A minibinder for a Clp protease N-terminal domain-containing protein

The target is a Clp protease N-terminal domain-containing protein from Actinomycetes.

Target sequence: MVDEKMNRSLQAVLSRAIDEASARRSTTVEAEHLLLALATDEGLIAAKVLADAGLTHDAIEAALDQERAESLAAAGIGPVDESRLAATPRQVRPGWGPSVKEAILRGKKPVISDGRHRPSETELLIGILQANLGTVPRMLAIAGIDRGDLIERARQA

Starting binder sequence: MTEEEFIKMAGEFYVEKHDGGDLKDAVDVLYLLFMGEPLPEEEKERIYRKVEREVERVRERLRARQ

The structures and binding effects described here, however plausible, are computed predictions and have not been measured.

The first candidate carries the binder mutations F13N and A26Y. In the starting design, which serves as the template, F13 lies against target Q11, L14, S15 and I18, while A26 grazes target W96. Given these mutations, the model expects essentially unaltered binding, and the template stays. N13 hydrogen-bonds to target Q11, and Y26 rests on target W96. The new aromatic contact may offset the loss of the old one.

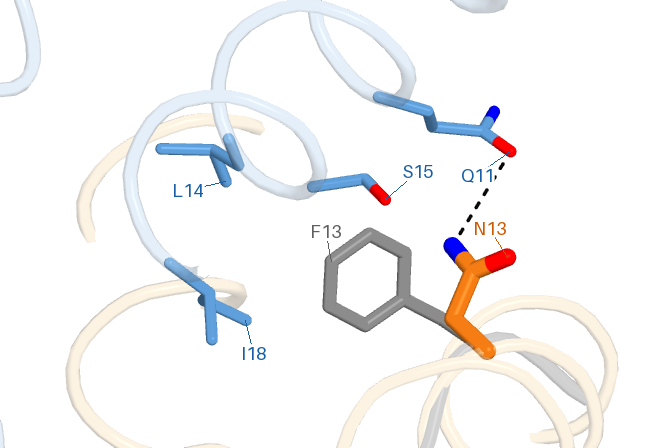
F13N beside target Q11, L14, S15 and I18, with the old side chain gray, the new one orange and the target's residues blue. Only one of the repeated predictions is pictured each time, with dashes for its possible hydrogen bonds; the text goes by what most predictions agree on, which may be fewer bonds.

The next candidate combines M1H, K17N and D25L. Binder M1 hardly reaches the target, K17 contacts target S15 and R93, and D25 lies on target W96 and hydrogen-bonds to its backbone. Predicted binding worsens sharply. The binder shifts, H1 makes no lasting contact, and N17 bonds to target S15. L25 still touches target W96, but a leucine side chain cannot hydrogen-bond, so a lost anchor is one likely cause.

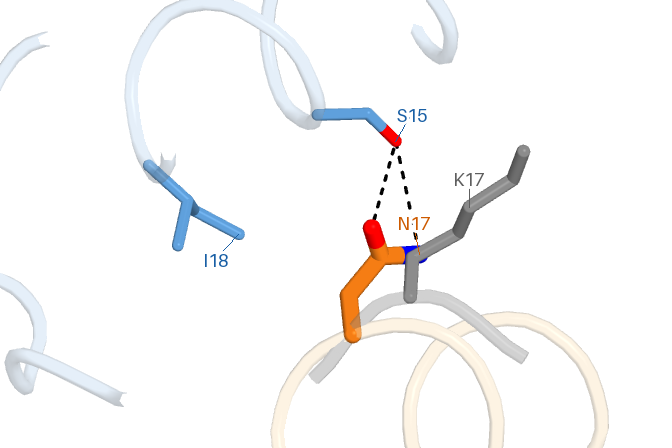
K17N beside target S15 and I18.

D19M and L32F alter binder D19, which brushes target R93, and L32, which nestles against target K101, I104 and L105. The resulting design is a looser predicted binder than the template. M19 takes up target I18 and W96, while binder H18 loses target I18 and its bond to the target P94 backbone. F32 trades target K101 for K108. Methionine may be crowding out a useful neighbor, or the ring may fit less well than leucine.

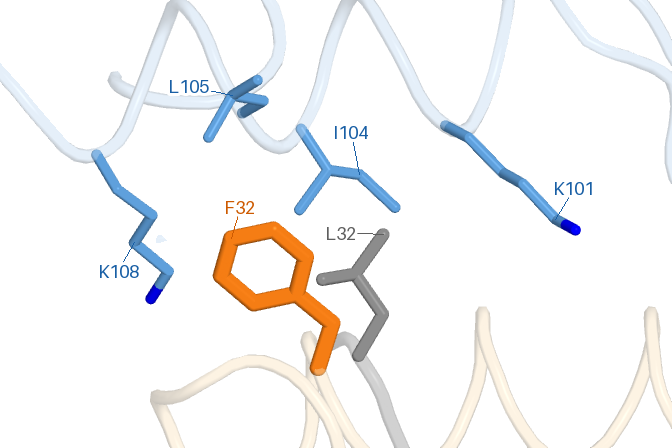
L32F with target K101, I104, L105 and K108.

F13G, F34V and G36V come together. Besides F13, they replace binder F34, which covers target N7, L10, Q11 and R118, and G36, whose backbone bonds to target K108. This variant is predicted to bind far worse, and the model cannot place it reliably. Removing both rings probably strips away too much nonpolar surface, and valine may also restrict a loop that relies on glycine's flexibility.

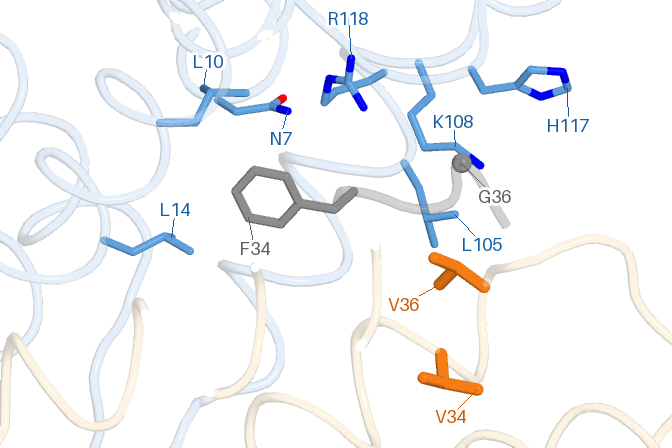
G36V and F34V laid onto the earlier design's pose, near target N7, L10, K108 and R118.

Another candidate pairs F34V with L33M, replacing a binder leucine that sits among target L10, L14, I104 and P119. The prediction is no appreciable change from the template, which is retained. M33 keeps target L10, L14 and I104 and reaches L124 in place of P119, while V34 holds only target N7. Flexible, nonpolar methionine seems to suit this hydrophobic patch and may compensate for the smaller neighbor.

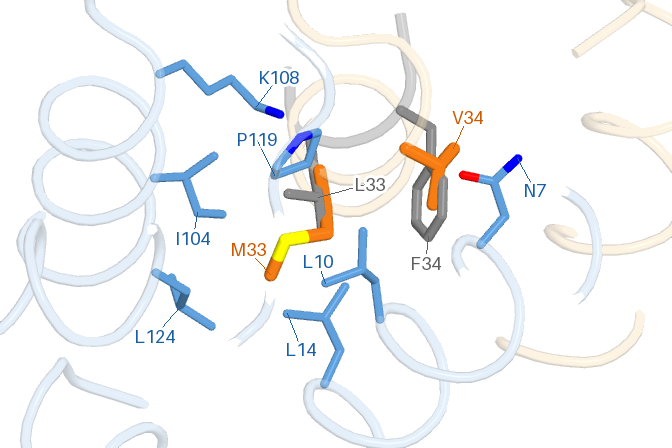
L33M and F34V with target N7, L10, L14, I104 and L124.

G20D, F34T and G36N change binder G20, which skims target R93, along with the ring on target N7 and L10 and the glycine bonded to target K108. Once these are in place, the binder is expected to hold more loosely. D20 adds little, and N36 keeps the backbone bond while gaining target H117 and P119. T34, however, scarcely meets target N7, and binder D25 loses its bond to target W96. These losses plausibly outweigh the gains.

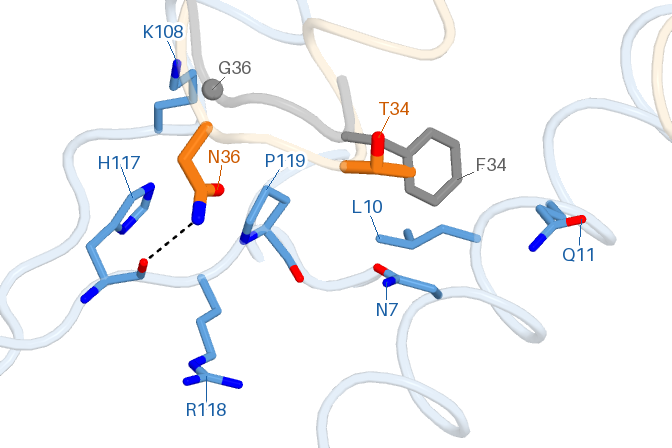
F34T and G36N with target N7, L10, K108, H117 and P119.

M9Y and H18F replace binder M9, which leans on target Q11, and H18, which touches target I18 and W96 and hydrogen-bonds to the target P94 backbone. Given this pair, the model expects greatly diminished binding. Y9 largely leaves target Q11. F18 preserves the packing but cannot make the bond, and binder D25 also loses its bond to target W96. This backbone edge of the target appears to need polar partners.

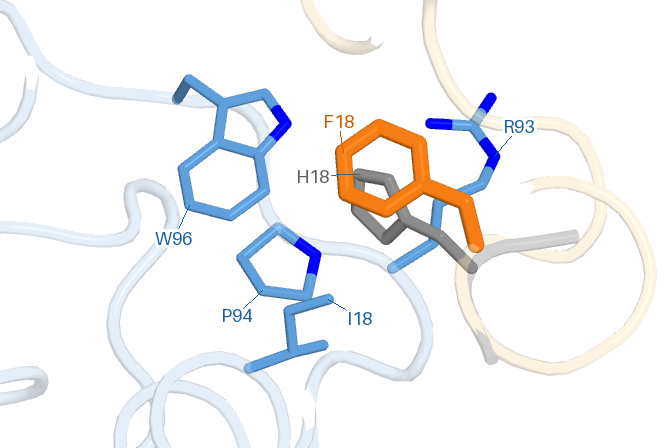
H18F with target I18, P94 and W96.

H18N and L33K alter the same histidine beside target W96 and the binder leucine on target L10, L14 and I104. Predicted binding deteriorates severely, and no dependable arrangement of the complex emerges. Burying a charged lysine among nonpolar side chains is the likelier culprit, although asparagine may also be too short to replace histidine.

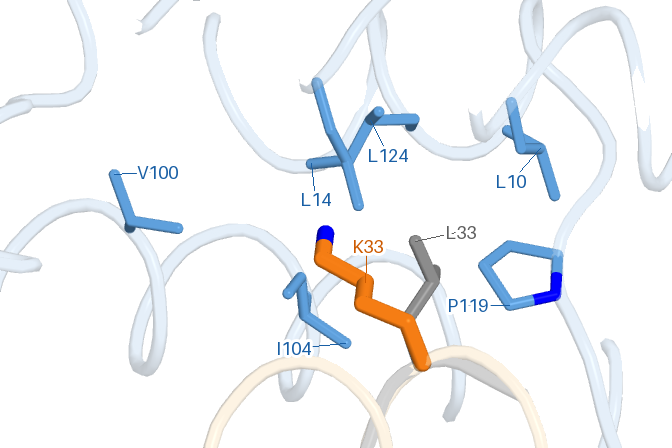
L33K laid onto the earlier design's pose, among target L10, L14, I104 and P119.

D25N and E37D are evaluated next. Binder D25 rests on target W96 and bonds to its backbone, while E37 only just reaches target K108. The result is a tighter predicted binder and becomes the template. N25 preserves the W96 interactions, D37 has no stable contact, and binder K17 gains a hydrogen bond to target S15 and a salt bridge to target D19. A neutral amide may be cheaper to bury than a carboxylate while still bonding, though neither mutation is tested alone.

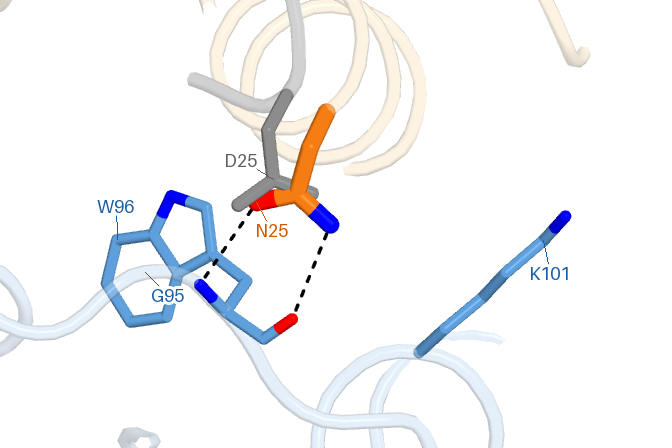
D25N with target G95, W96 and K101.

M9Q and L33P replace the binder methionine on target Q11 and the leucine in the hydrophobic patch. The variant is predicted to bind much worse than the new template. Q9 hydrogen-bonds to target Q11, but P33 retains only target L10 and I104, losing L14 and P119. Proline has little reach and lacks a backbone NH, so it probably both underfills the site and distorts the binder's second helix.

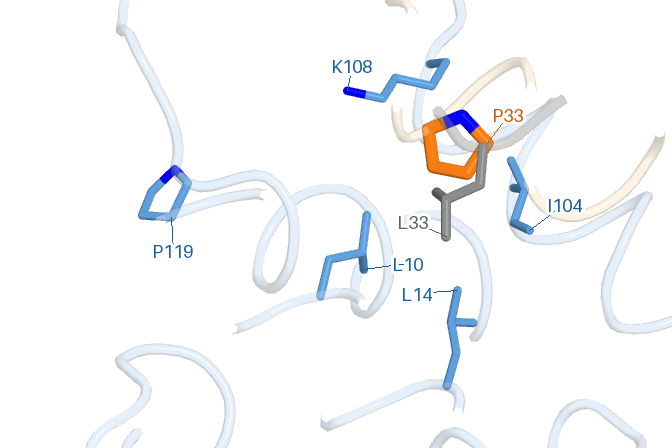
L33P with target L10, L14, I104 and P119.

M1L and L30D change binder M1, now lying on target N7, and L30, at the fringe of target L14. The computed result is a large regression. L1 merely grazes target R118, and D30 has no lasting partner. Such modest contact changes do not explain the drop well. Aspartate may destabilize the binder's helix or be costly beside a nonpolar surface.

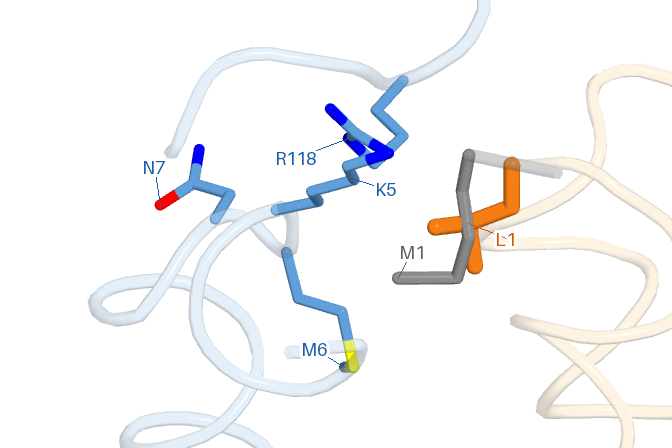
M1L near target M6, N7 and R118.

H18Q, G21I and D37E follow. Binder H18 lies against target I18 and W96 and now bonds to W96, while G21 and D37 have no consistent target contact. With these in place, the binder is expected to hold more tightly, and it becomes the template. Q18 keeps the packing, I21 settles on target R93 and G95, and the restored E37 brushes target K108. Isoleucine's added coverage of the target loop is a plausible source of the gain, though the credit cannot be divided.

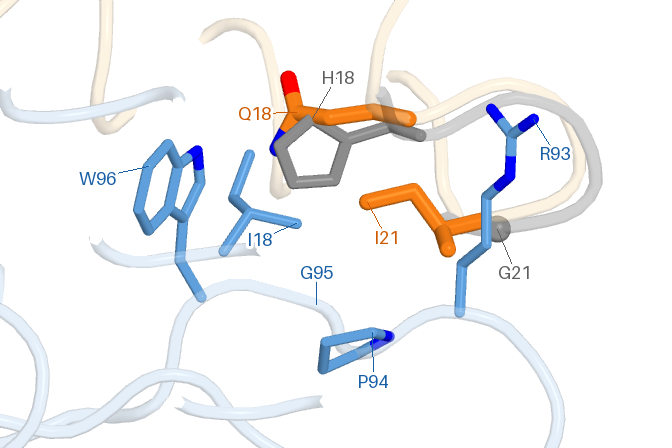
H18Q and G21I with target I18, R93, G95 and W96.

A26T and E43K alter binder A26, at the margin of target W96, and E43, which lies in the third helix without a target partner. Given these mutations, the model expects improved binding, and both are carried forward in the template. T26 remains marginal and K43 makes no steady contact. However, binder Q18 now hydrogen-bonds to target W96 and the P94 backbone, and binder F13 reaches target W96. Any benefit is probably indirect, through better seating of these residues.

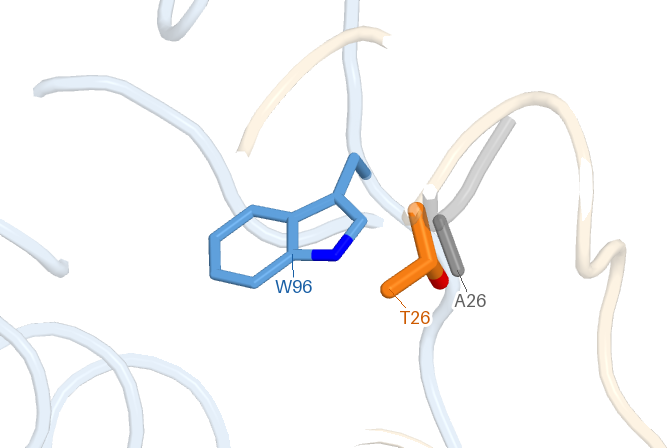
A26T beside target W96.

F34M and G36A replace the binder ring on target N7, L10 and Q11 and the glycine bonded to target K108. Predicted binding worsens greatly. M34 leaves target L10 and engages R118, while A36 keeps its backbone bond and meets target R116, H117 and R118. Contacts with this polar loop seem a poor substitute for the ring on L10, and alanine may also strain the binder's loop.

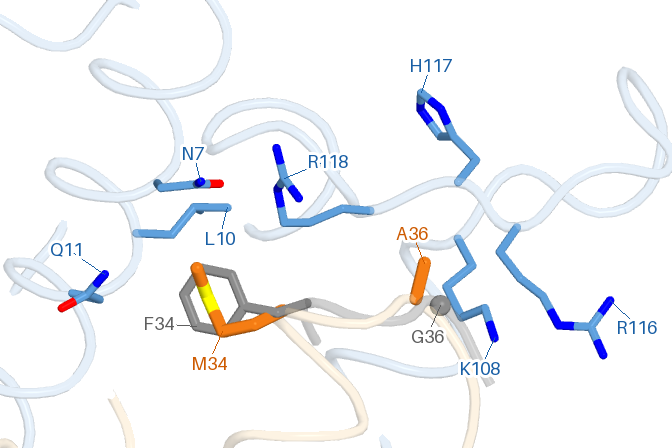
F34M and G36A with target N7, L10, K108, H117 and R118.

In D28N and F34H, the residues replaced are binder D28, now salt-bridged to target K101, and the same phenylalanine. This design is a far looser predicted binder than the template. N28 loses the salt bridge, and H34 hydrogen-bonds to target N7 but leaves L10. Giving up an ion pair and putting a polar ring beside a leucine could each contribute.

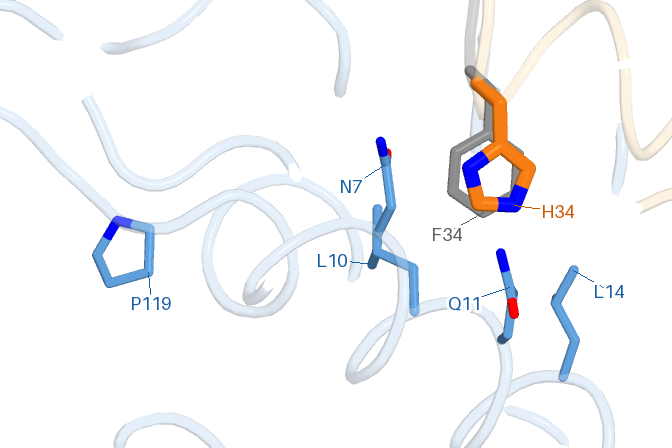
F34H with target N7, L10 and Q11.

D19N, D28A and L33F change binder D19, whose backbone bonds to target R93, D28, which pairs with target K101, and L33, which touches target L14 and I104 and makes a backbone bond to H117. The variant is predicted to bind much worse. N19 keeps its bond, A28 loses the salt bridge, and F33 spreads over target L10, L14, I104, P119 and L124 without the H117 bond. Wider contact need not mean better fit: the ring may be too bulky, or the missing charge may dominate.

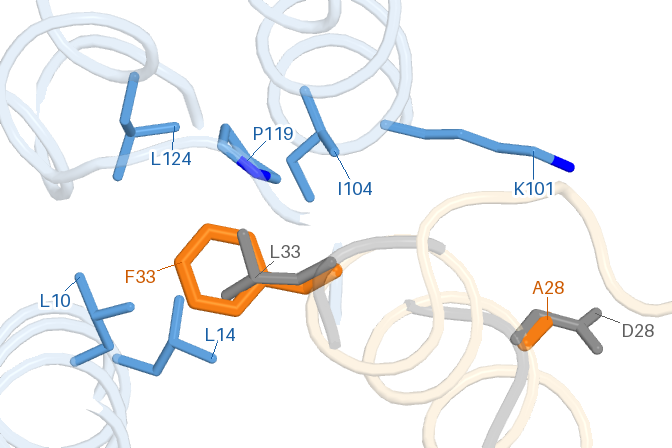
L33F and D28A with target L10, L14, K101, I104 and L124.

Q18H and F34Y replace the binder glutamine bonded to target P94 and W96 and the phenylalanine on target N7, L10 and Q11. The prediction is a steep regression from the template. H18 retains glutamine's bonds and packing, while Y34 bonds to the backbone of target N7 and Q11, and binder M1 loses target N7. Suspicion falls on tyrosine, whose hydroxyl may force an awkward fit against the target helix.

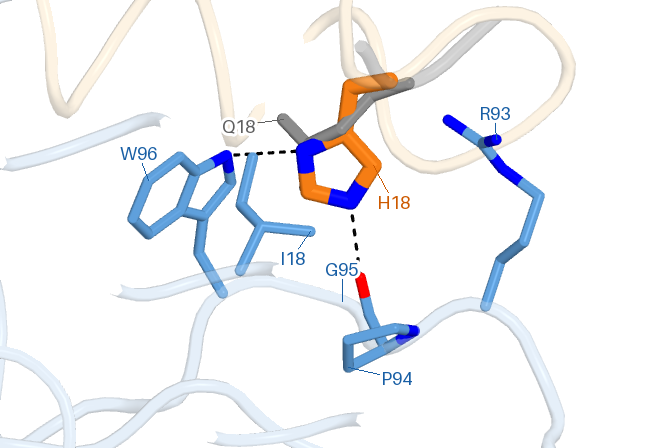
Q18H with target I18, P94, G95 and W96.

T26Y accompanies F34Y in another candidate, so that tyrosines replace both the binder threonine grazing target W96 and the ring on target N7, L10 and Q11. Once both are present, the binder is expected to hold far more loosely. Y26 still hardly touches target W96. Y34 again bonds to the target N7 backbone, and binder F13 loses target S15 and I18. Since Y26 was tolerated in the first candidate and Y34 recurs in poor outcomes, the hydroxyl at position 34 is the likelier problem.

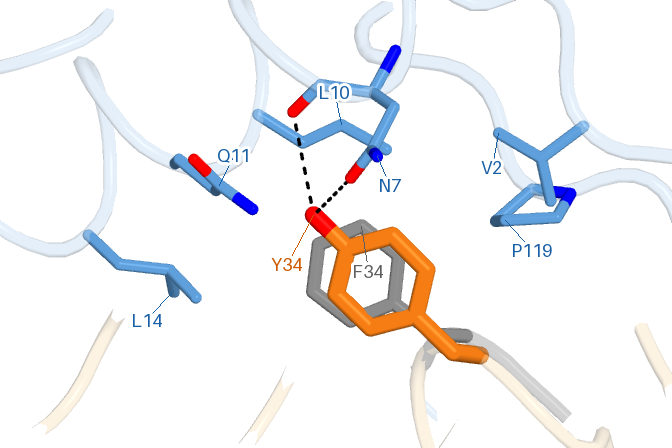
F34Y with target N7, L10, Q11 and L14.

The best design overall is the template established by A26T and E43K, which also carries H18Q, G21I and D25N. It is predicted to bind far better than the starting design, with a confidently modelled interface.

Final binder sequence: MTEEEFIKMAGEFYVEKQDGIDLKNTVDVLYLLFMGEPLPEEKKERIYRKVEREVERVRERLRARQ

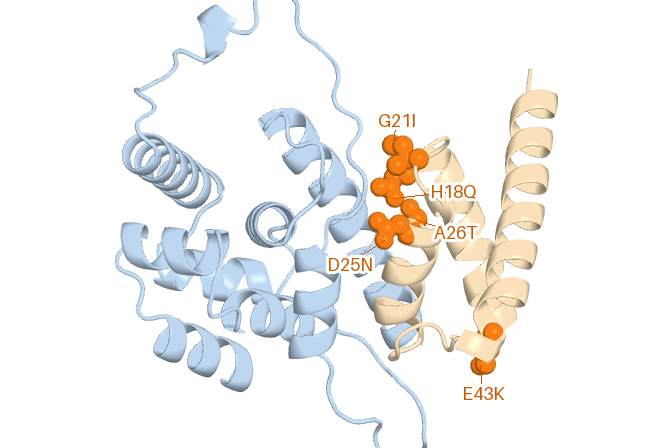
The final complex, with the target pale blue, the binder pale orange and the side chains that differ from the start as orange spheres.

Most mutations here come in groups, so the preferences at single positions are inferences. Against target L10, L14, I104 and L105, the predictions favor a nonpolar stretch of helix: leucine at binder position 32, leucine or methionine at 33, and phenylalanine at 34. They disfavor lysine, proline and phenylalanine at 33, and threonine, methionine, histidine and tyrosine at 34, where valine is tolerated only alongside M33. Binder F13 adds cover over target L14 and I18, though it appears replaceable when Y26 is present. Glycine at binder position 36 and leucine at 30 are safest left alone.

Around target P94 and W96, the predictions favor neutral side chains able to hydrogen-bond, namely glutamine at binder position 18 and asparagine at 25, and disfavor purely nonpolar replacements at either. Beside them, they favor isoleucine at binder position 21 against target R93, and aspartate at 28 to pair with target K101. Overall they favor close-fitting nonpolar residues on the hydrophobic patch, kept free of charge and excess bulk, with polar partners reserved for the target's exposed backbone and charged rim.